The binder covered a mostly helical surface of a PadR family transcriptional regulator, where a tryptophan and several aliphatic side chains form a hydrophobic patch bordered by acidic residues. The binder was a nanobody, and both chains are numbered sequentially, without an antibody numbering scheme.

Target sequence: MDGHDARKPNAPCVQGRMAKFMEPCLLLLLRGQRSHGYELMERLGDLGFEGTSSDMATLYRTLRQLEDDGMVLSEWEEGSQGPKKRVYELTEDGLILLENWALVIKENRDRLARFLVKYEQ

Starting nanobody: QVQLQESGGGLVQAGGSLRLSCAASGSSVFMLKSGWYRQAPGKQRELLASISLAGRTEYADSVKDRFTISRDNAKNTVYLQINSLKPEDTAVYYCNSGIYRIFSPSKKYWGQGTQVTVSS

Here is the predicted structure of the unmutated complex.
Amino acid sequence: MDGHDARKPNAPCVQGRMAKFMEPCLLLLLRGQRSHGYELMERLGDLGFEGTSSDMATLYRTLRQLEDDGMVLSEWEEGSQGPKKRVYELTEDGLILLENWALVIKENRDRLARFLVKYEQ
Amino acid sequence: QVQLQESGGGLVQAGGSLRLSCAASGSSVFMLKSGWYRQAPGKQRELLASISLAGRTEYADSVKDRFTISRDNAKNTVYLQINSLKPEDTAVYYCNSGIYRIFSPSKKYWGQGTQVTVSS
Repeated sequence: MDGHDARKPNAPCVQGRMAKFMEPCLLLLLRGQRSHGYELMERLGDLGFEGTSSDMATLYRTLRQLEDDGMVLSEWEEGSQGPKKRVYELTEDGLILLENWALVIKENRDRLARFLVKYEQ
Repeated sequence: QVQLQESGGGLVQAGGSLRLSCAASGSSVFMLKSGWYRQAPGKQRELLASISLAGRTEYADSVKDRFTISRDNAKNTVYLQINSLKPEDTAVYYCNSGIYRIFSPSKKYWGQGTQVTVSS
């Protein structure tokens, strides 16, 4: 199993939230590729992320927080006809945040692996 | 629990230097864009310098040739080197930083402040 979907009895209590991997996945999906919000939701689904019926609201809230912190930036799509859509991309700060996420994720993967070794003894 | 703690303040003679530090504590936290501010009695808090996660800096005109902001991301610490100090630099110096905690929305935190007193 990809570690992104792993669930532990204590993980929701520590964060106070259930299965919140959207943020690091958004950073990863934006690395080297600009995307609209709806495209990001589809690509999250392709990675196996399933959310509640309010996932679009959570996605846009997350993108806004990331933009407020300087991790992503957005602009209106140029030359578009009809309703304009926002395009998002990763900043230099965002790339560094993603790298830090990767280090933390690796650390947690190793911790879970040690747990399973003991469990299987 | 997340905290910001300033250190390095104190009493110094005019023309002297101090290095202020601001460290974030807590498990799985990262300091984001950070800034140093100061507030003298009866005055409004003013921004002196800021630094992005990637290291891009900005300075207030009043201090840009005397103060240097820097960061060490591995230590979750931001520094302010304050040189050629003048009596008018006397103030409480505050650190402000966005702090990202894994699986939680980021929040902005203020430190408690460190006093800098410059004597003539």

All structures and binding effects described here were predicted, and none was measured. At the start, the nanobody's CDR1 lay against target D69, N100 and V104, CDR2 gathered around target D93, and CDR3 surrounded target W101. Each variant was made from the parent sequence, meaning the best design up to that point.

## Variant 1: F103G

With F103G in CDR3, computed binding went up. The phenylalanine had rested against target K20, F21 and W101, whereas glycine only grazed K20 and W101. Lost contact does not explain a gain, though a more flexible loop may have settled more easily. The substitution was carried forward.

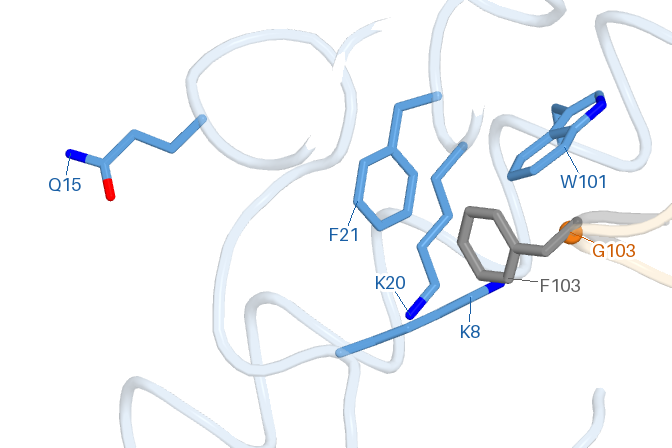
F103G beside target K20, F21 and W101, with the old side chain in gray, the new residue in orange and target residues in blue. Only one of the repeated predictions is pictured each time, with dashes for its possible hydrogen bonds; a bond that most other predictions lack is treated as absent in the text.

## Variant 2: I102F

I102F left predicted affinity about the same and was not kept. This CDR3 isoleucine touched target W101 and V104, and phenylalanine retained those neighbours while also reaching target N100. The wider contact brought no evident benefit.

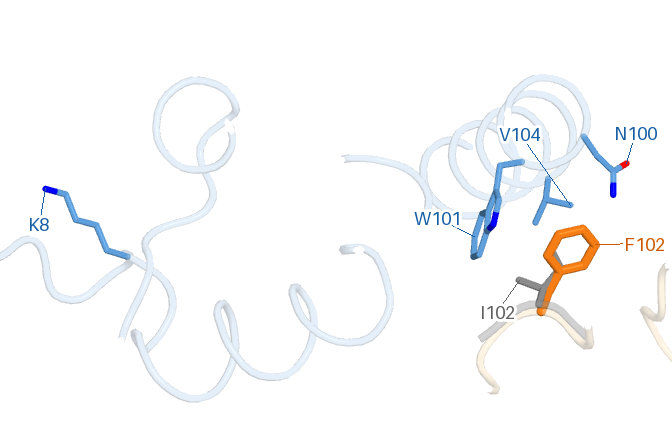
I102F with target N100, W101 and V104.

## Variant 3: A54R+R101S

A54R+R101S made a far poorer predicted binder, and the variant could not be placed reliably on the target. In the parent sequence, A54 of CDR2 sat against target E92 and D93, its backbone hydrogen-bonded to D93, while R101 of CDR3 had no lasting contact. Arginine complements these acids in charge but may have been too bulky, although this pair alone could not separate the two effects.

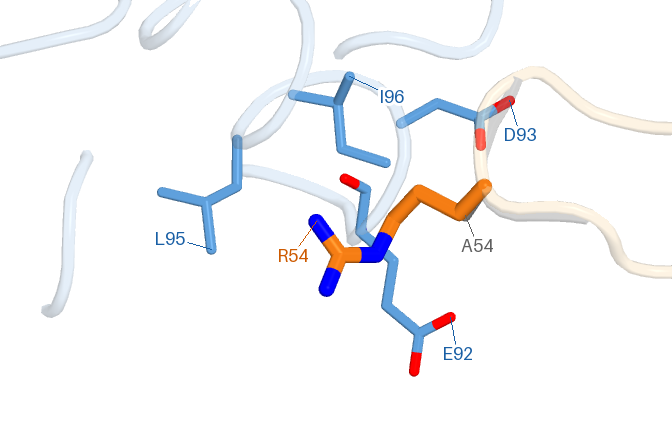
A54R laid onto the earlier design's pose, near target E92, D93 and I96.

## Variant 4: A54H

Predicted affinity decreased with A54H. Alanine's fit against target E92 and D93 gave way to an uncertain binding geometry. The imidazole ring plausibly crowded a spot where the binder's backbone came close enough to hydrogen-bond.

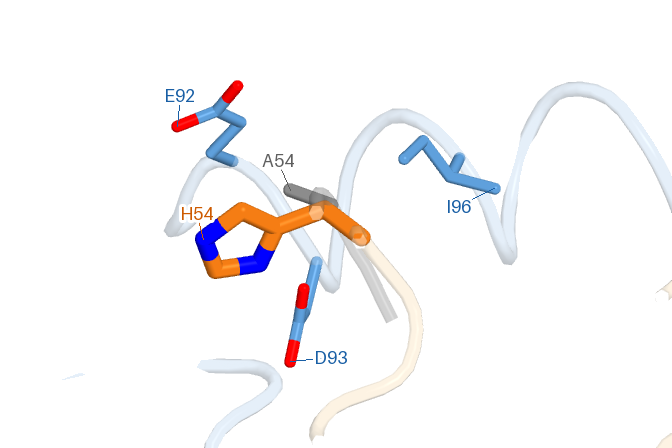
A54H next to target E92, D93 and I96.

## Variant 5: L53N

Computed binding fell sharply with L53N in CDR2. Leucine had nestled among target M71, I96 and L97 and contacted D93, including through a backbone hydrogen bond. No dependable arrangement emerged for asparagine, whose polar amide would probably be costly to bury among those nonpolar side chains.

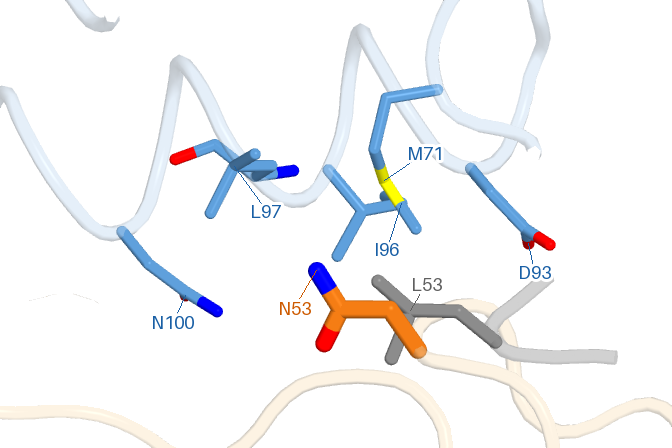
L53N among target M71, D93, I96 and L97.

## Variant 6: S27T+R101G

S27T+R101G made no appreciable difference to computed binding, so the parent sequence stayed. Neither binder position, 27 in CDR1 or 101 in CDR3, engaged the target consistently before or after. Binder A54 lost its packing against target D93, at no apparent cost.

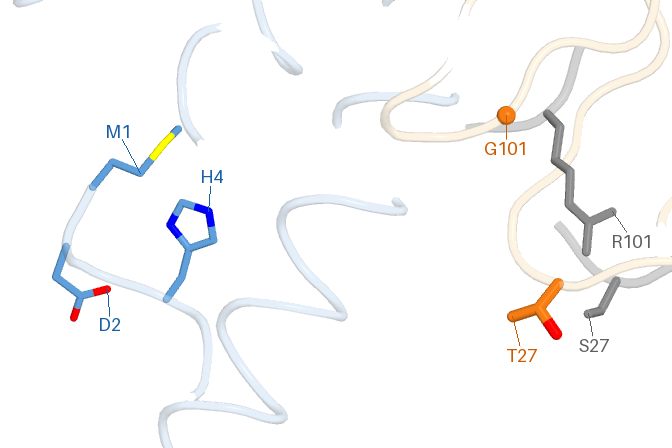
S27T+R101G with target M1, D2 and H4.

## Variant 7: A54L

A54L was expected to hurt binding greatly. Where alanine had fitted against target E92 and D93, leucine yielded no trustworthy complex. Since basic, aromatic and aliphatic replacements had all accompanied losses, size seemed the likeliest limit at this position.

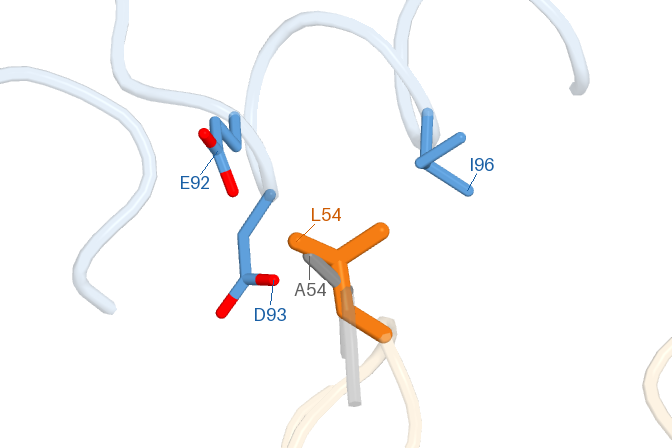
A54L beside target E92, D93 and I96.

## Variant 8: I102P+S106A

The CDR3 pair I102P+S106A lowered predicted affinity and left the binder's placement uncertain. I102 had leaned on target W101 and V104, and S106 had hydrogen-bonded to target D69. Alanine lacks serine's hydroxyl and proline restricts the backbone, so either substitution could have been responsible.

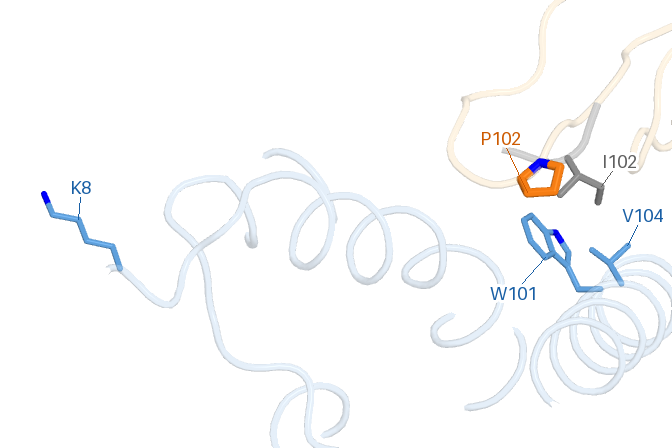
I102P near target W101 and V104.

## Variant 9: R101L

R101L gave a predicted binder about equal to the parent sequence and was not adopted. Like arginine, leucine found no stable partner on the target, suggesting that the positive charge at this CDR3 position contributed little.

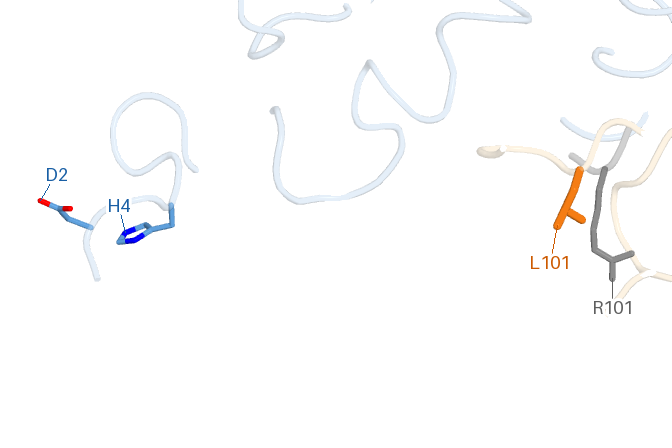
R101L with target D2 and H4.

## Variant 10: S28N+L32R

Computed binding went down with S28N+L32R in CDR1. Binder S28 had made no regular contact, while L32 lay against target D69, and the new contacts could not be established. Arginine might have paired with that aspartate, but the nearby nonpolar target residues M71 and L97 may have disfavored a charge. An effect of S28N could not be excluded.

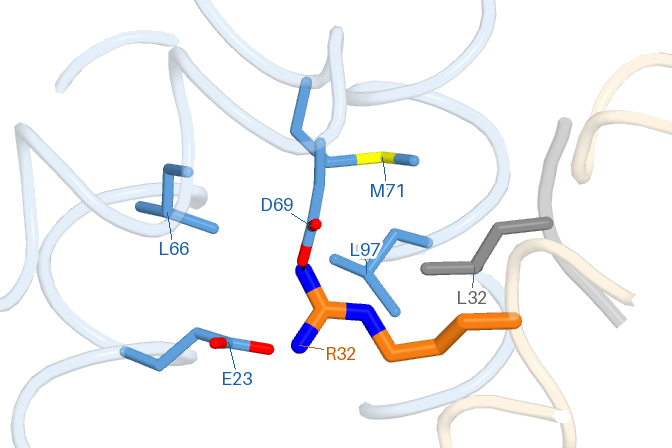
L32R among target E23, L66, D69, M71 and L97.

## Variant 11: L53M

With L53M, predicted affinity held steady, and leucine was retained. Methionine reproduced the contacts with target M71, D93, I96 and L97 and the backbone hydrogen bond to D93, although binder A54 no longer packed against D93. A nonpolar side chain of similar size apparently served equally well.

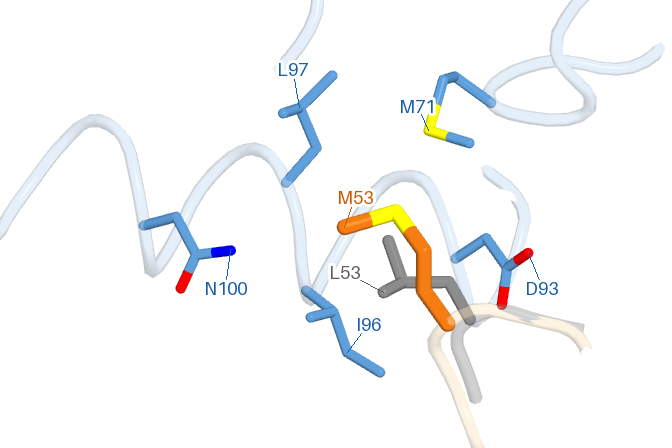
L53M with target M71, D93, I96 and L97.

## Variant 12: P105Y+S106N

P105Y+S106N produced a poorer predicted binder with no well-defined position on the target. In CDR3, P105 had only brushed target Q65, while S106 hydrogen-bonded to target D69. Replacing proline may have reshaped the loop, or the longer asparagine may have missed serine's bond.

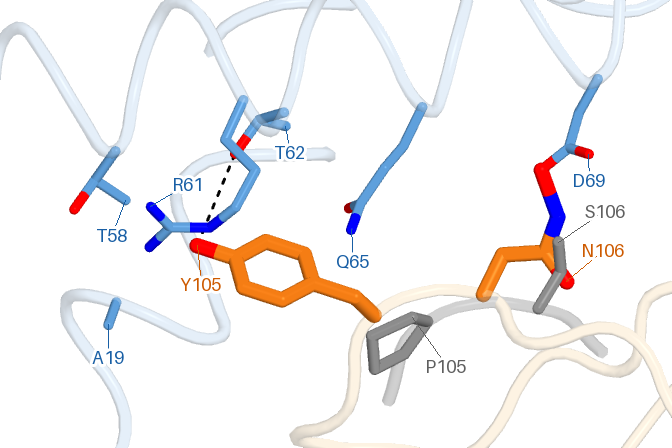
P105Y+S106N near target R61, T62, Q65 and D69.

## Variant 13: L53P

Predicted affinity increased with L53P. Proline kept leucine's packing against target D93 and I96 but gave up M71, L97 and the backbone hydrogen bond. Meanwhile, binder F30 gained contact with target I96 and L97, and binder L32 with target M71. The compact, nonpolar ring seemed to let CDR1 take over the surface that leucine had covered. This variant became the parent sequence.

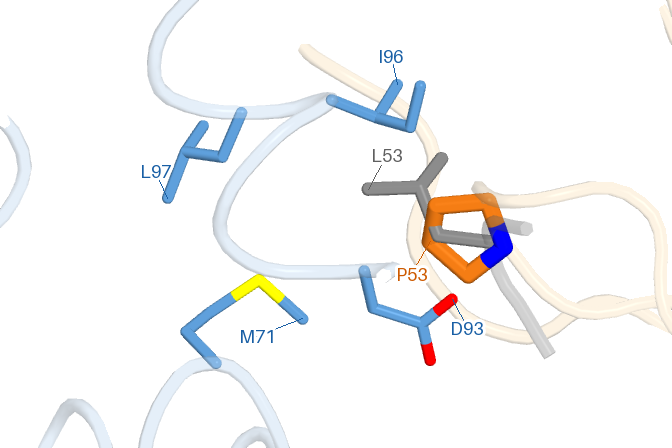
L53P beside target M71, D93, I96 and L97.

## Variant 14: S28Q+I102F

S28Q+I102F was expected to help binding, and both substitutions were carried forward. Unlike serine, Q28 reached the target, touching V104 and hydrogen-bonding to N108. Binder I102 had by then contacted only target W101, whereas F102 met F21, W101, V104 and I105, a hydrophobic group suited to an aromatic ring. Binder Y100 lost its hydrogen bond to target E23. I102F alone had been neutral in an earlier parent sequence, so the gain could have come from glutamine, from phenylalanine in its new setting, or from both.

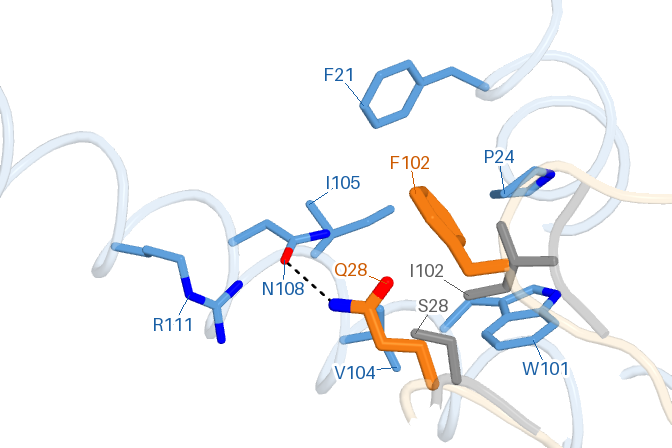
S28Q+I102F with target F21, W101, V104, I105 and N108.

## Variant 15: V29F+P53S

Predicted affinity dropped steeply with V29F+P53S, and no reliable complex was obtained. V29 in CDR1 had made only glancing contact with target N100, while P53 rested on target D93 and I96. A polar residue at binder position 53 echoed L53N, but the bulky phenylalanine could also have disturbed CDR1.

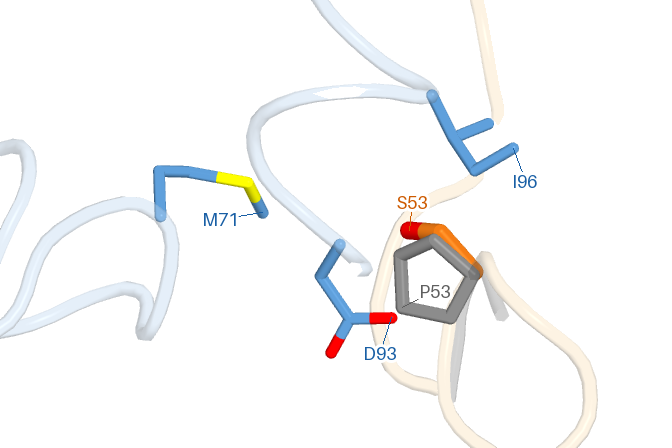
P53S near target M71, D93 and I96.

## Variant 16: P53V+Y100L

P53V+Y100L sent computed binding far down. Valine kept proline's contacts with target D93 and I96 and added M71. In CDR3, leucine still touched target E23 and W101 but lost tyrosine's contacts with L97 and D69, including the hydrogen bond to D69. Binder F30 and L32 also parted from target I96 and M71, respectively, and binder S52 lost its hydrogen bond to target D93. Removing tyrosine's ring and hydroxyl was a plausible cause, though valine may also have displaced CDR1.

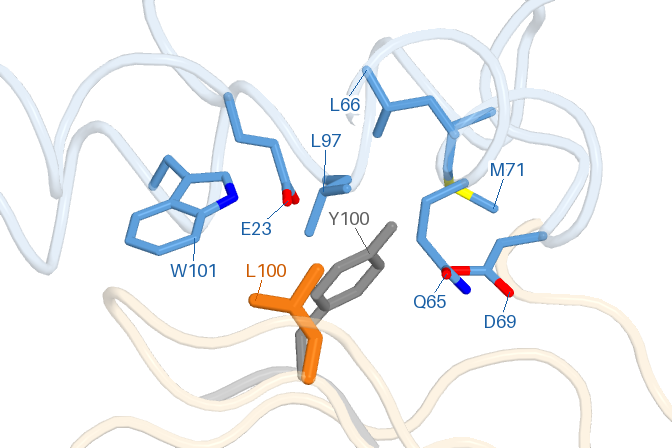
Y100L among target E23, D69, L97 and W101.

## The resulting design and the target's preferences

The best design was variant 14, carrying S28Q+L53P+I102F+F103G. It was a far better predicted binder than the starting nanobody, and its interface was modelled with confidence.

Final sequence: QVQLQESGGGLVQAGGSLRLSCAASGSQVFMLKSGWYRQAPGKQRELLASISPAGRTEYADSVKDRFTISRDNAKNTVYLQINSLKPEDTAVYYCNSGIYRFGSPSKKYWGQGTQVTVSS

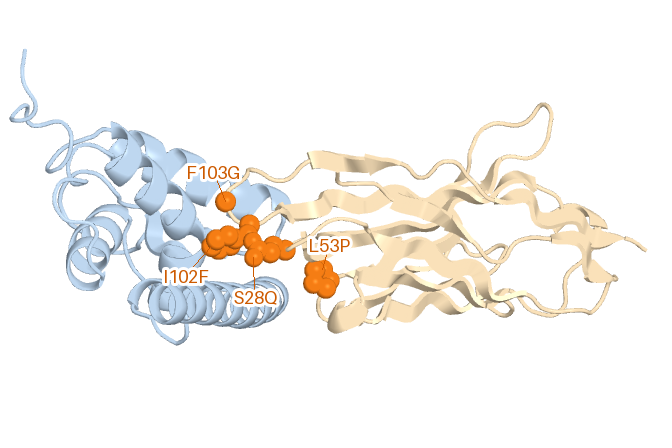
The final complex, with the target in pale blue, the binder in pale orange and side chains that differ from the start as orange spheres.

The predictions favored nonpolar cover for the target's hydrophobic patch: binder F30 on target I96 and L97, binder L32 on target M71, and the aromatic binder residues Y100 and F102 around target W101. Polar side chains secured the edges. Binder Q28 hydrogen-bonded to target N108, S52 to target D93, Y100 to target D69, and S106 to target Q65 and D69, while binder R56 formed salt bridges with target E92 and D93.

On the binder, the predictions preferred a small alanine at 54, glycine over phenylalanine at 103, and a nonpolar residue at 53, where proline did best. Positions 27 and 101 tolerated change without benefit. The clearest things to avoid were bulk at 54 and polarity at 53. A charge at 32, proline at 102, and replacement of Y100 or S106 also looked unfavorable, though each was seen only alongside another substitution.